The target was a heme-degrading domain-containing protein from Phaffomycetaceae.

Target sequence: MSNQLSVETLLQQEAQLTIPQLDAATAFSIGSGALTYAADQYNGKSVVIDITAVSGATLFRAYQGQIQPDNELWVKKKRNTTIRYETSSLRFGKELASKGRTLADKGLDPLEYTNYGGSFPLRLRNAPHITIAVLTVSGLQDHQDHDVAVNAIKNVFKIETTY

Starting minibinder sequence: SADGLQEIEDDDEPLTDEQFERHRASFIAFVAVSFAFFAQHVERALASGDPGGARAAIERELAQTLRAIEALRQIFLERLARYLRSQ

In silico complex, binder last:
Amino acid sequence: MSNQLSVETLLQQEAQLTIPQLDAATAFSIGSGALTYAADQYNGKSVVIDITAVSGATLFRAYQGQIQPDNELWVKKKRNTTIRYETSSLRFGKELASKGRTLADKGLDPLEYTNYGGSFPLRLRNAPHITIAVLTVSGLQDHQDHDVAVNAIKNVFKIETTY
Amino acid sequence: SADGLQEIEDDDEPLTDEQFERHRASFIAFVAVSFAFFAQHVERALASGDPGGARAAIERELAQTLRAIEALRQIFLERLARYLRSQ
């Protein structure tokens, strides 16, 4: 169950779930894979899927179910967190919680950042320490949003993981 | 860890020399990767057979490349300031 993932497992996901390239076709494959996974595992739930490059360019945006008024706010907050801290937003939140810290303790504006999961750094296999884009899922519980992102990448590229 | 992943740094703690060196190396690598992407887009645009479309696409991709570098430059400068305060 993704809601019990350790920080170590999250680190391994981020290291292993890398992509071969970033272009329009690849973004479409990942985003479509996220929609397929959400339809299979979270049928009947409202979900937004976004892939946005560090430049701010939207490469993919789609919805399952109802479009929610605050979808854009949550997508932005999750993406900002992953860009700034070079981590999935789920790992960021778990590390804060393990230290007993809040966004306020780090001086972070809660309108711009979040401690909820759902965003995941997209990194190239030949440059695996560099986040070039962010896959963001929102609308479910935070561990479920993360689950959609991770499995989109894993399934689309058929990555065999060791965690 | 030996796999190159790092725990999230505490914004309240000073950056060690090793932490800052990693941020510097990562920023330099991001710039290199960004311009490698731009070069690919230039090749693709020139192969399209539409000179006006190619010019527009190249200008857009350059602008996007520069915005990405600028975004990470701002984050890098925040890290530099934090590192220098701890010296």

Every structure and binding effect described here was predicted by computation, not measured.

Trial 1 made the mutation I75M in the binder's second helix, where Ile75 only grazed the target's Arg84. The predicted effect was negative, and the starting sequence remained the working design. The methionine variant could not be placed reliably on the target, so there were no contacts to explain why a longer, more flexible side chain did worse.

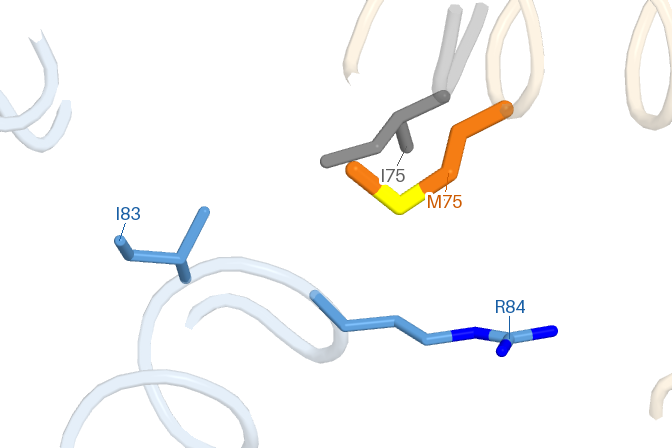
I75M beside target Ile83 and Arg84, with the old side chain in gray, the new one in orange and the target's residues in blue. These views use one predicted model apiece and draw its polar contacts as dashes; the text follows the consensus of the predictions, so the two can differ.

Trial 2 tested A68N on the same helix. The binder's Ala68 rested against Val54 and Ser55 in a target loop. The mutation was computed to be unfavorable and was dropped. No dependable binding geometry emerged, though one possibility is that a spot suited to a methyl group could not easily take a larger, polar amide.

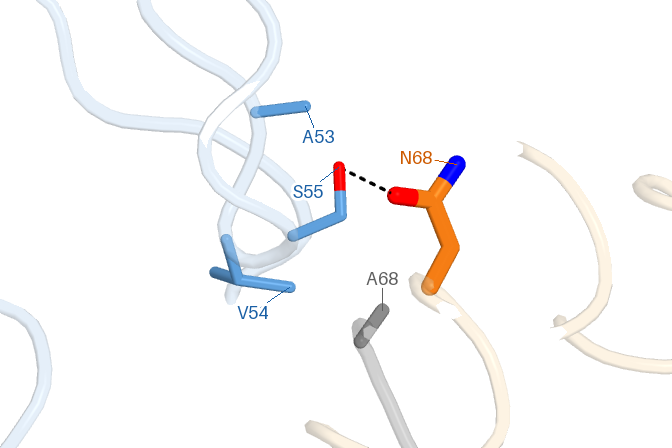
A68N with target Ala53, Val54 and Ser55.

Trial 3 returned to the binder's Ile75 and its faint contact with target Arg84, this time with I75W. The predicted effect was negative, leaving the working design unchanged. This variant also lacked a trustworthy placement. Methionine and tryptophan both reach farther than isoleucine, so the position may prefer a compact side chain.

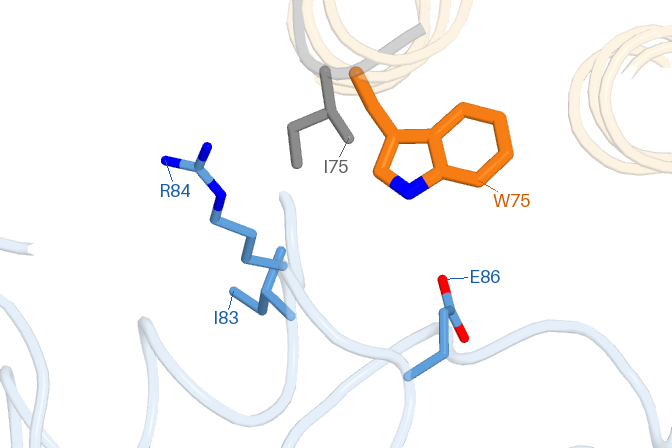
I75W, with the variant laid onto the earlier design's pose near target Ile83, Arg84 and Glu86.

Trial 4 introduced I8L in the binder's N-terminal loop. Ile8 lay against the target's Thr87, Arg91, Phe92 and Glu95, and made a backbone hydrogen bond to Glu95. This mutation was computed to be favorable and entered the working design. Leu8 kept the contacts with Phe92 and Glu95, exchanged Thr87 and Arg91 for target Tyr85 and Leu96, and added a backbone hydrogen bond to target Lys99. The binder's Glu9 gained a backbone hydrogen bond to target Lys106, while its Arg79 came close to the similarly charged target Arg84. Moving the side-chain branch one carbon outward probably suited this largely hydrophobic patch and let the loop backbone settle against the target.

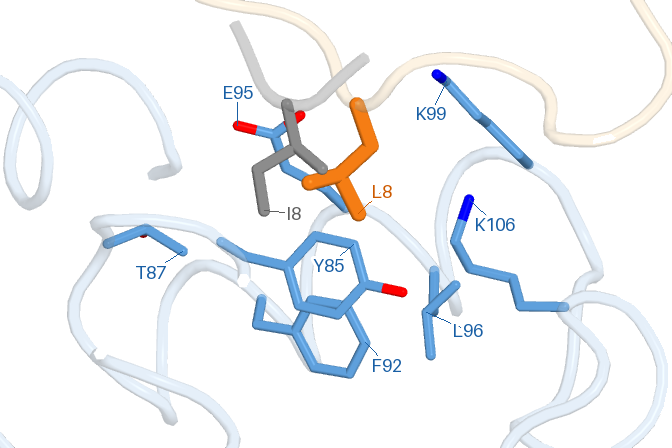
I8L among target Tyr85, Thr87, Phe92, Glu95, Leu96, Lys99 and Lys106.

In trial 5, S34T altered a serine in the binder's first helix that sat against target Ser55. The predicted effect was strongly negative, and serine was retained. The complex was too uncertain for its contacts to be read. Threonine keeps the hydroxyl but adds a methyl group near the backbone, which may have crowded a close approach or been less comfortable in the helix.

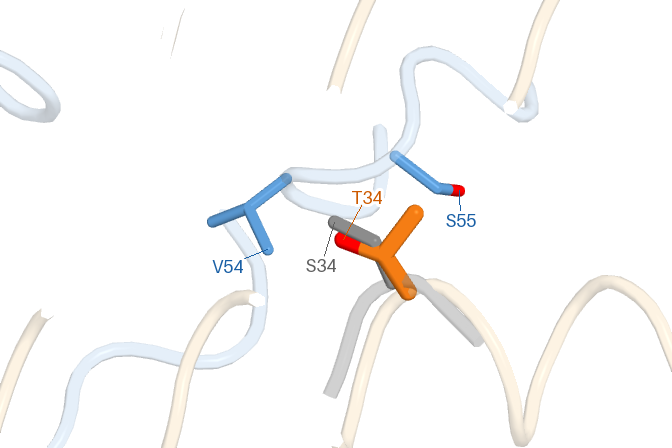
S34T next to target Val54 and Ser55.

Trial 6 combined E9Y+V33M. In the binder's loop, Glu9 had a backbone hydrogen bond to target Lys106, and in its first helix, Val33 touched target Val54 and Ile132. The pair was computed to be highly unfavorable and was not kept. The binder shifted, with Tyr9 meeting target Tyr85 and Glu86, and Met33 meeting target Leu124 and Asn126. The first helix gained contacts around target Ala127 and His129, but the loop lost backbone hydrogen bonds to target Arg91 and Glu95, and binder Leu8 left Tyr85. The loosened loop may have been the cost, though neither mutation could be blamed individually.

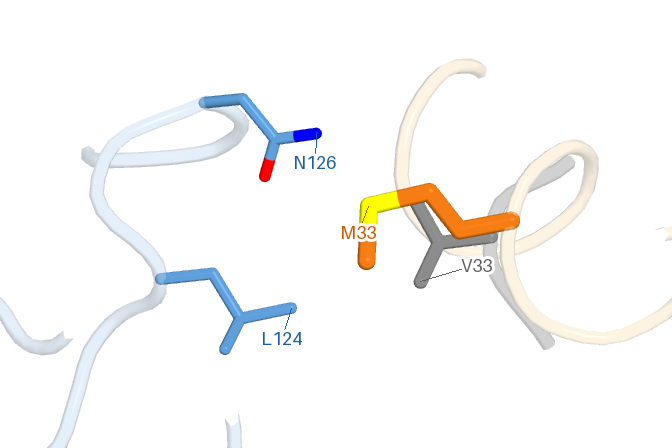
V33M near target Leu124 and Asn126, with the old binder laid onto the new pose.

Trial 7 tested D10N+S26R. The binder's loop residue Asp10 formed a salt bridge with target Arg101, and Ser26 in its first helix hydrogen-bonded to target Glu86. The predicted effect was roughly neutral, so the working design stood. Asn10 merely brushed target Lys106, and Arg26 lay against Glu86 without a salt bridge. In a shifted pose, the binder's Phe30 and Phe37 gained hydrophobic contacts while its Val33 and Ser34 lost their partners, changes that may have cancelled out.

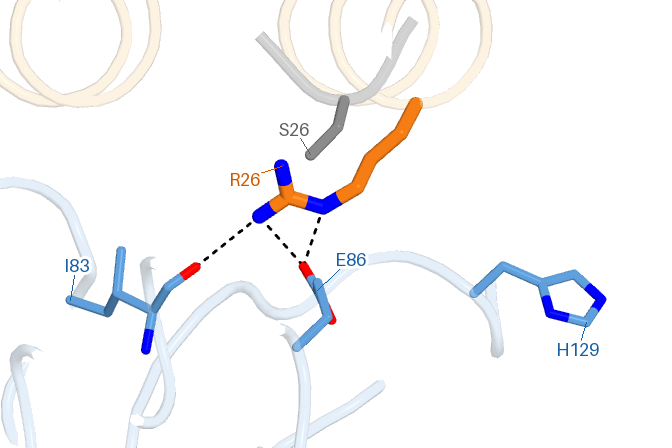
S26R with target Ile83, Glu86 and His129.

Trial 8 made R79H in the second helix. The binder's Arg79 hydrogen-bonded to the backbone of target Arg84, with the two positive charges close together. Histidine was computed to be very unfavorable and was set aside. No credible pose was obtained. The mutation should have eased the charge repulsion, so the loss of arginine's reach or a poor fit of the ring may have mattered more.

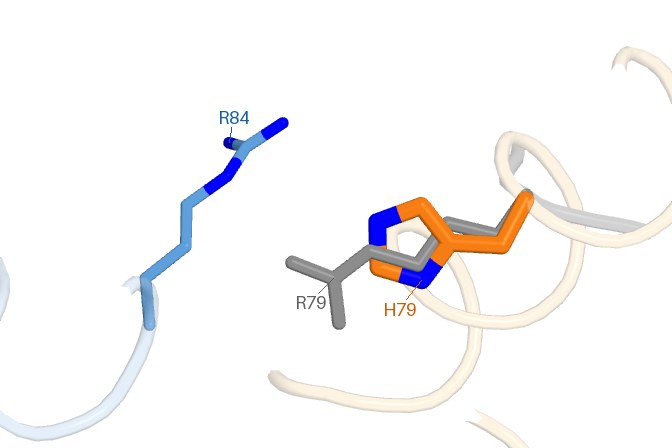
R79H near target Arg84, with the variant laid onto the earlier design's pose.

Trial 9 paired two distant mutations, L5I+E78Y. Leu5 in the binder's loop made only glancing contact with target Leu11, while Glu78 in its second helix formed a salt bridge with target Arg84. Together they had a large negative predicted effect, and both were discarded. The variant's position on the target was unresolved. Tyrosine cannot supply glutamate's charge, which offers a plausible reason, but the isoleucine may also have contributed.

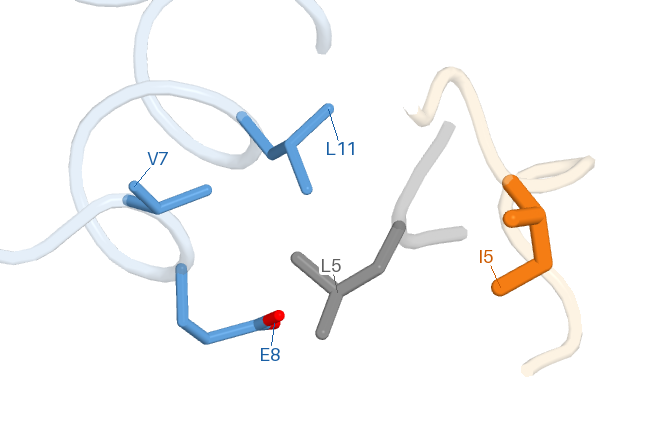
L5I with target Val7, Glu8 and Leu11.

Trial 10 applied L5Y+A29L to the binder's Leu5, still just within reach of target Leu11, and to Ala29 in its first helix, which touched target Ile130. The combination was computed to be strongly unfavorable and was not carried forward. Tyr5 nevertheless contacted the target's Leu11, Ala15 and Arg123, with hydrogen bonds to Arg123 and the backbone of Pro128, and Leu29 stayed on Ile130. The binder's Phe37 and Leu72 picked up target Ile132 and Val54, respectively, but its Val33 lost both, and its Ser26 lost the bond to target Glu86. The larger side chains may have unseated the first helix, although the contacts did not clearly account for so large a decline.

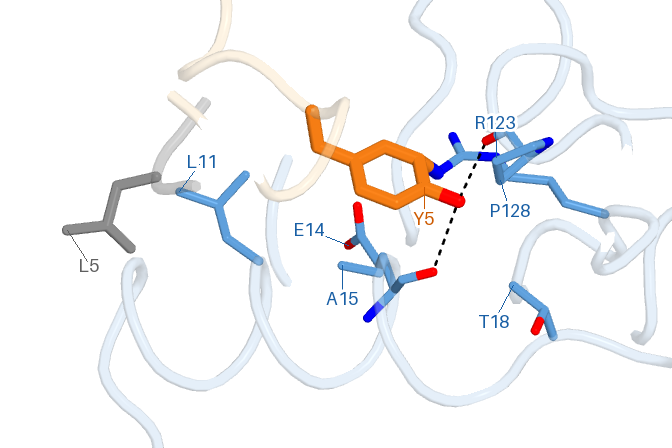
L5Y among target Leu11, Glu14, Ala15, Thr18, Arg123 and Pro128, with the old binder laid onto the new pose.

Trial 11 made F30Q in the first helix, where the binder's Phe30 leaned on target Val54. The predicted effect was strongly positive, and Gln30 joined Leu8 in the working design. The glutamine still touched Val54 and added a hydrogen bond to the backbone of target Thr131. Elsewhere, binder Arg79 gained a salt bridge with target Glu86, while the binder's Glu9 and Ser26 lost their hydrogen bonds and its Val33 left Val54. The site seems to have been partly polar despite its hydrophobic neighbors: glutamine could cover the valine while satisfying a backbone group that a phenyl ring could not.

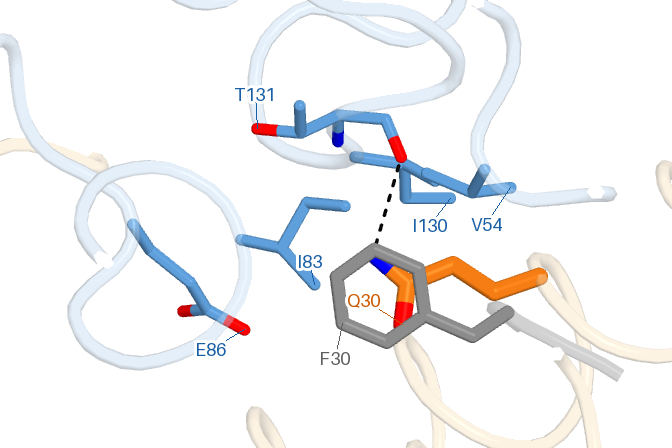
F30Q surrounded by target Val54, Ile83, Glu86, Ile130 and Thr131.

Trial 12 tested Q6E in the binder's loop, where Gln6 made a backbone hydrogen bond to target Arg91. The mutation was computed to make little difference, and glutamine stayed. Glu6 only skimmed target Leu11 and Arg91, and binder Leu5 lost a contact with target Ala15. The new negative charge formed no salt bridge with the arginine, which may be why it brought no benefit.

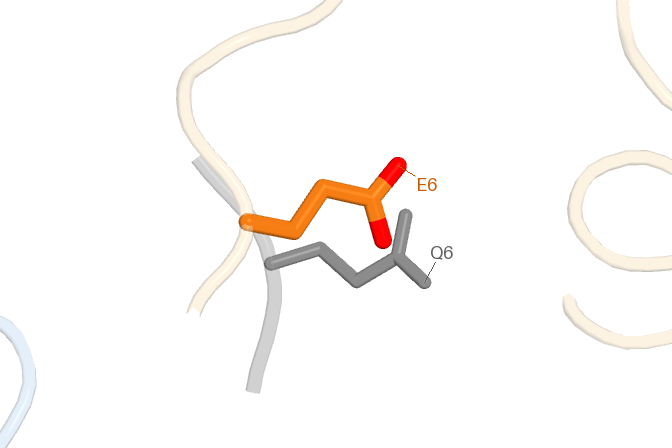
Q6E, with no target residue close enough to be drawn.

Trial 13 combined L5P+S26R. By then the binder's Leu5 rested on target Ala15, and its Ser26 had only marginal contact with target Glu86, His129 and Ile130. The pair was computed to be favorable, and both mutations passed into the working design. Pro5 nestled against Leu11, Glu14 and Ala15 on a target helix, and Arg26 formed a salt bridge with Glu86. Binder Gln30 also gained a hydrogen bond to Glu86, while binder Arg79 lost its bridge there and again approached target Arg84. The binder's Asp11 lost a hydrogen bond to target Tyr85. Proline may have steadied the loop and arginine may have complemented the acidic residue, but their contributions were not separated.

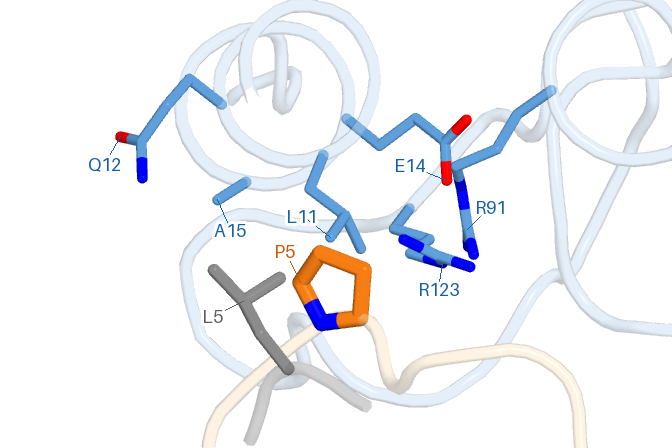
L5P with target Leu11, Gln12, Glu14, Ala15, Arg91 and Arg123.

Trial 14 examined D10N+R79M. The binder's Asp10 no longer had a consistent partner, and its Arg79 was hydrogen-bonded to the backbone of target Arg84, near that residue's positive charge. With an essentially neutral predicted effect, neither mutation was adopted. Neither new side chain held a lasting contact with the target. Losing the hydrogen bond may have been balanced by relief of the repulsion. That suggested the penalty for R79H, in an earlier background, had more to do with histidine itself than with the missing bond.

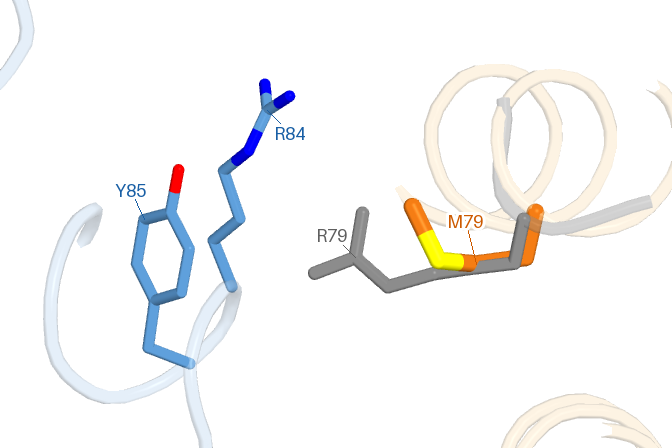
R79M beside target Arg84 and Tyr85.

In trial 15, D10W replaced the same unengaged loop aspartate with tryptophan. The predicted effect was negligible, and the working design kept Asp10. Trp10 spread across the target's Glu95, Leu96, Lys99 and Arg101, but binder Leu8 lost its backbone hydrogen bond to Glu95. Covering this mostly charged surface perhaps returned only as much as the disturbance to the neighboring anchor cost.

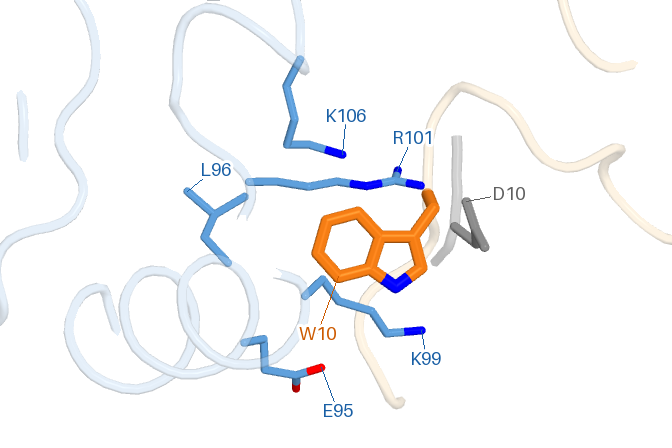
D10W with target Glu95, Leu96, Lys99, Arg101 and Lys106.

Trial 16 tested L8K+I75W. The binder's Leu8 sat against target Tyr85, Phe92 and Glu95, with backbone hydrogen bonds to Glu95 and Lys99, and its Ile75 now lay against target Arg84. These mutations were computed to be highly unfavorable and were rejected. The binder adopted a different pose, in which Lys8 had no stable partner and Trp75 met target His129. A charged lysine probably suited the leucine's aromatic patch poorly, but I75W had already been unfavorable alone, so both could have contributed.

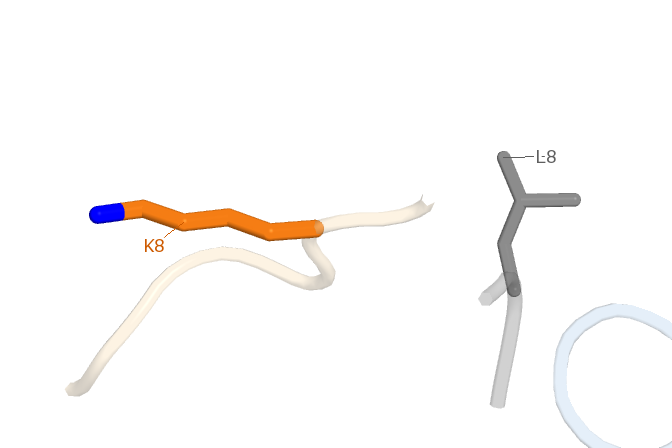
L8K, with the old binder laid onto the new pose and no target residue near enough to be drawn.

Trial 17 made R26N, changing the binder arginine that lay along target Glu86 and formed a salt bridge with it. The mutation was computed to be about neutral, so Arg26 remained. Asn26 hydrogen-bonded to the same glutamate. A neutral hydrogen-bond donor apparently served about as well, suggesting that a positive charge was not essential here.

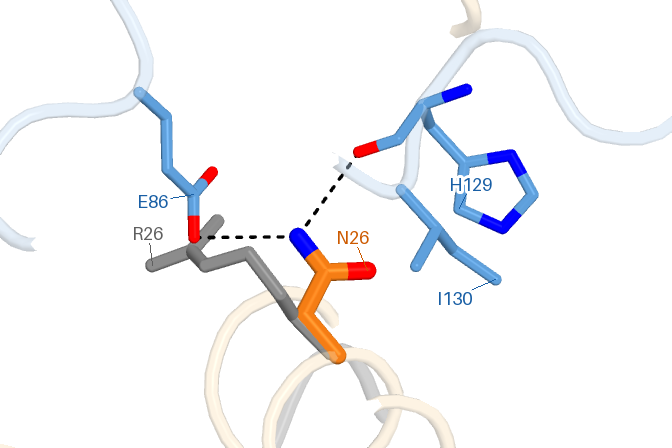
R26N near target Glu86, His129 and Ile130.

Trial 18 placed R26K+V33W in the binder's first helix, where Arg26 was paired with target Glu86 and Val33 touched target Ile132. The predicted effect was negative, and the working design was left as it was. Lys26 stayed against Glu86 without the salt bridge, Trp33 still met Ile132, and binder Gln64 lost its hydrogen bond to the backbone of target Gly56. The missing polar link at position 26, the bulk of tryptophan, or both could have been responsible.

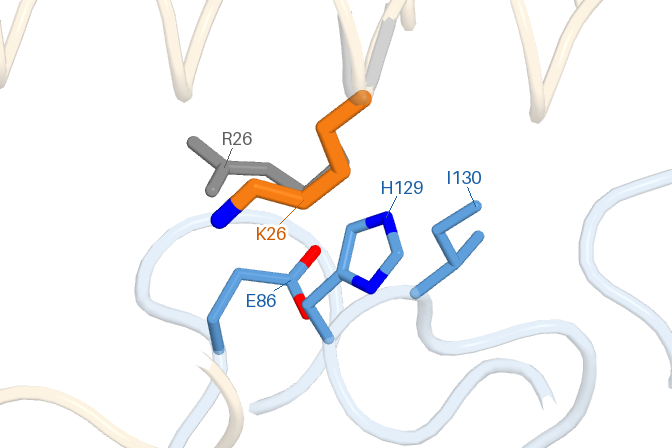
R26K near target Glu86, His129 and Ile130.

The best design overall was that of trial 13, carrying L5P+I8L+S26R+F30Q. It was computed to be far more favorable than the starting sequence, and its interface was predicted with confidence.

Final sequence: SADGPQELEDDDEPLTDEQFERHRARFIAQVAVSFAFFAQHVERALASGDPGGARAAIERELAQTLRAIEALRQIFLERLARYLRSQ

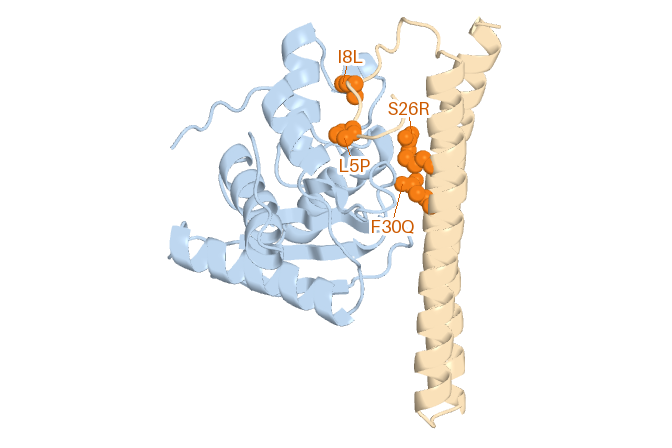
The whole final complex, with the target in pale blue, the binder in pale orange and the side chains that differ from the start as orange spheres.

The predictions favored a binder that held this target with its N-terminal loop as well as both helices. The clearest preferences, each isolated by a single mutation, were leucine at position 8 and glutamine at position 30. Leu8 fitted against target Tyr85 and Phe92 while making backbone hydrogen bonds to Glu95 and Lys99. Gln30 offered an amide to target Glu86 and the backbone of Thr131. Proline at position 5, against target Leu11, Glu14 and Ala15, was favored jointly with arginine at position 26, where asparagine was a comparable partner for Glu86.

Around these, the predictions favored keeping the binder's small Ser34 and Ala68 against target Ser55, and its compact Ala29 and Val33 against target Ile130 and Ile132, although the latter two were varied only alongside other mutations. Target Arg84 was met by the binder's aliphatic Ile75, acidic Glu78 and hydrogen-bonding Arg79. The modelled interface also included contacts never tested by mutation: binder Phe37 with target Ala53 and Leu59, binder Gln64 with target Gly56, and salt bridges from binder Asp11 and Asp12 to target Lys106 and Arg101, respectively.

The predictions argued against larger side chains at positions 34, 68 and 75, against histidine at 79 and, less directly, against adding a charge at 8 or removing the one at 78. They gave no reward for extra aromatic contact at positions 5 or 10 in variants that also lost existing hydrogen bonds.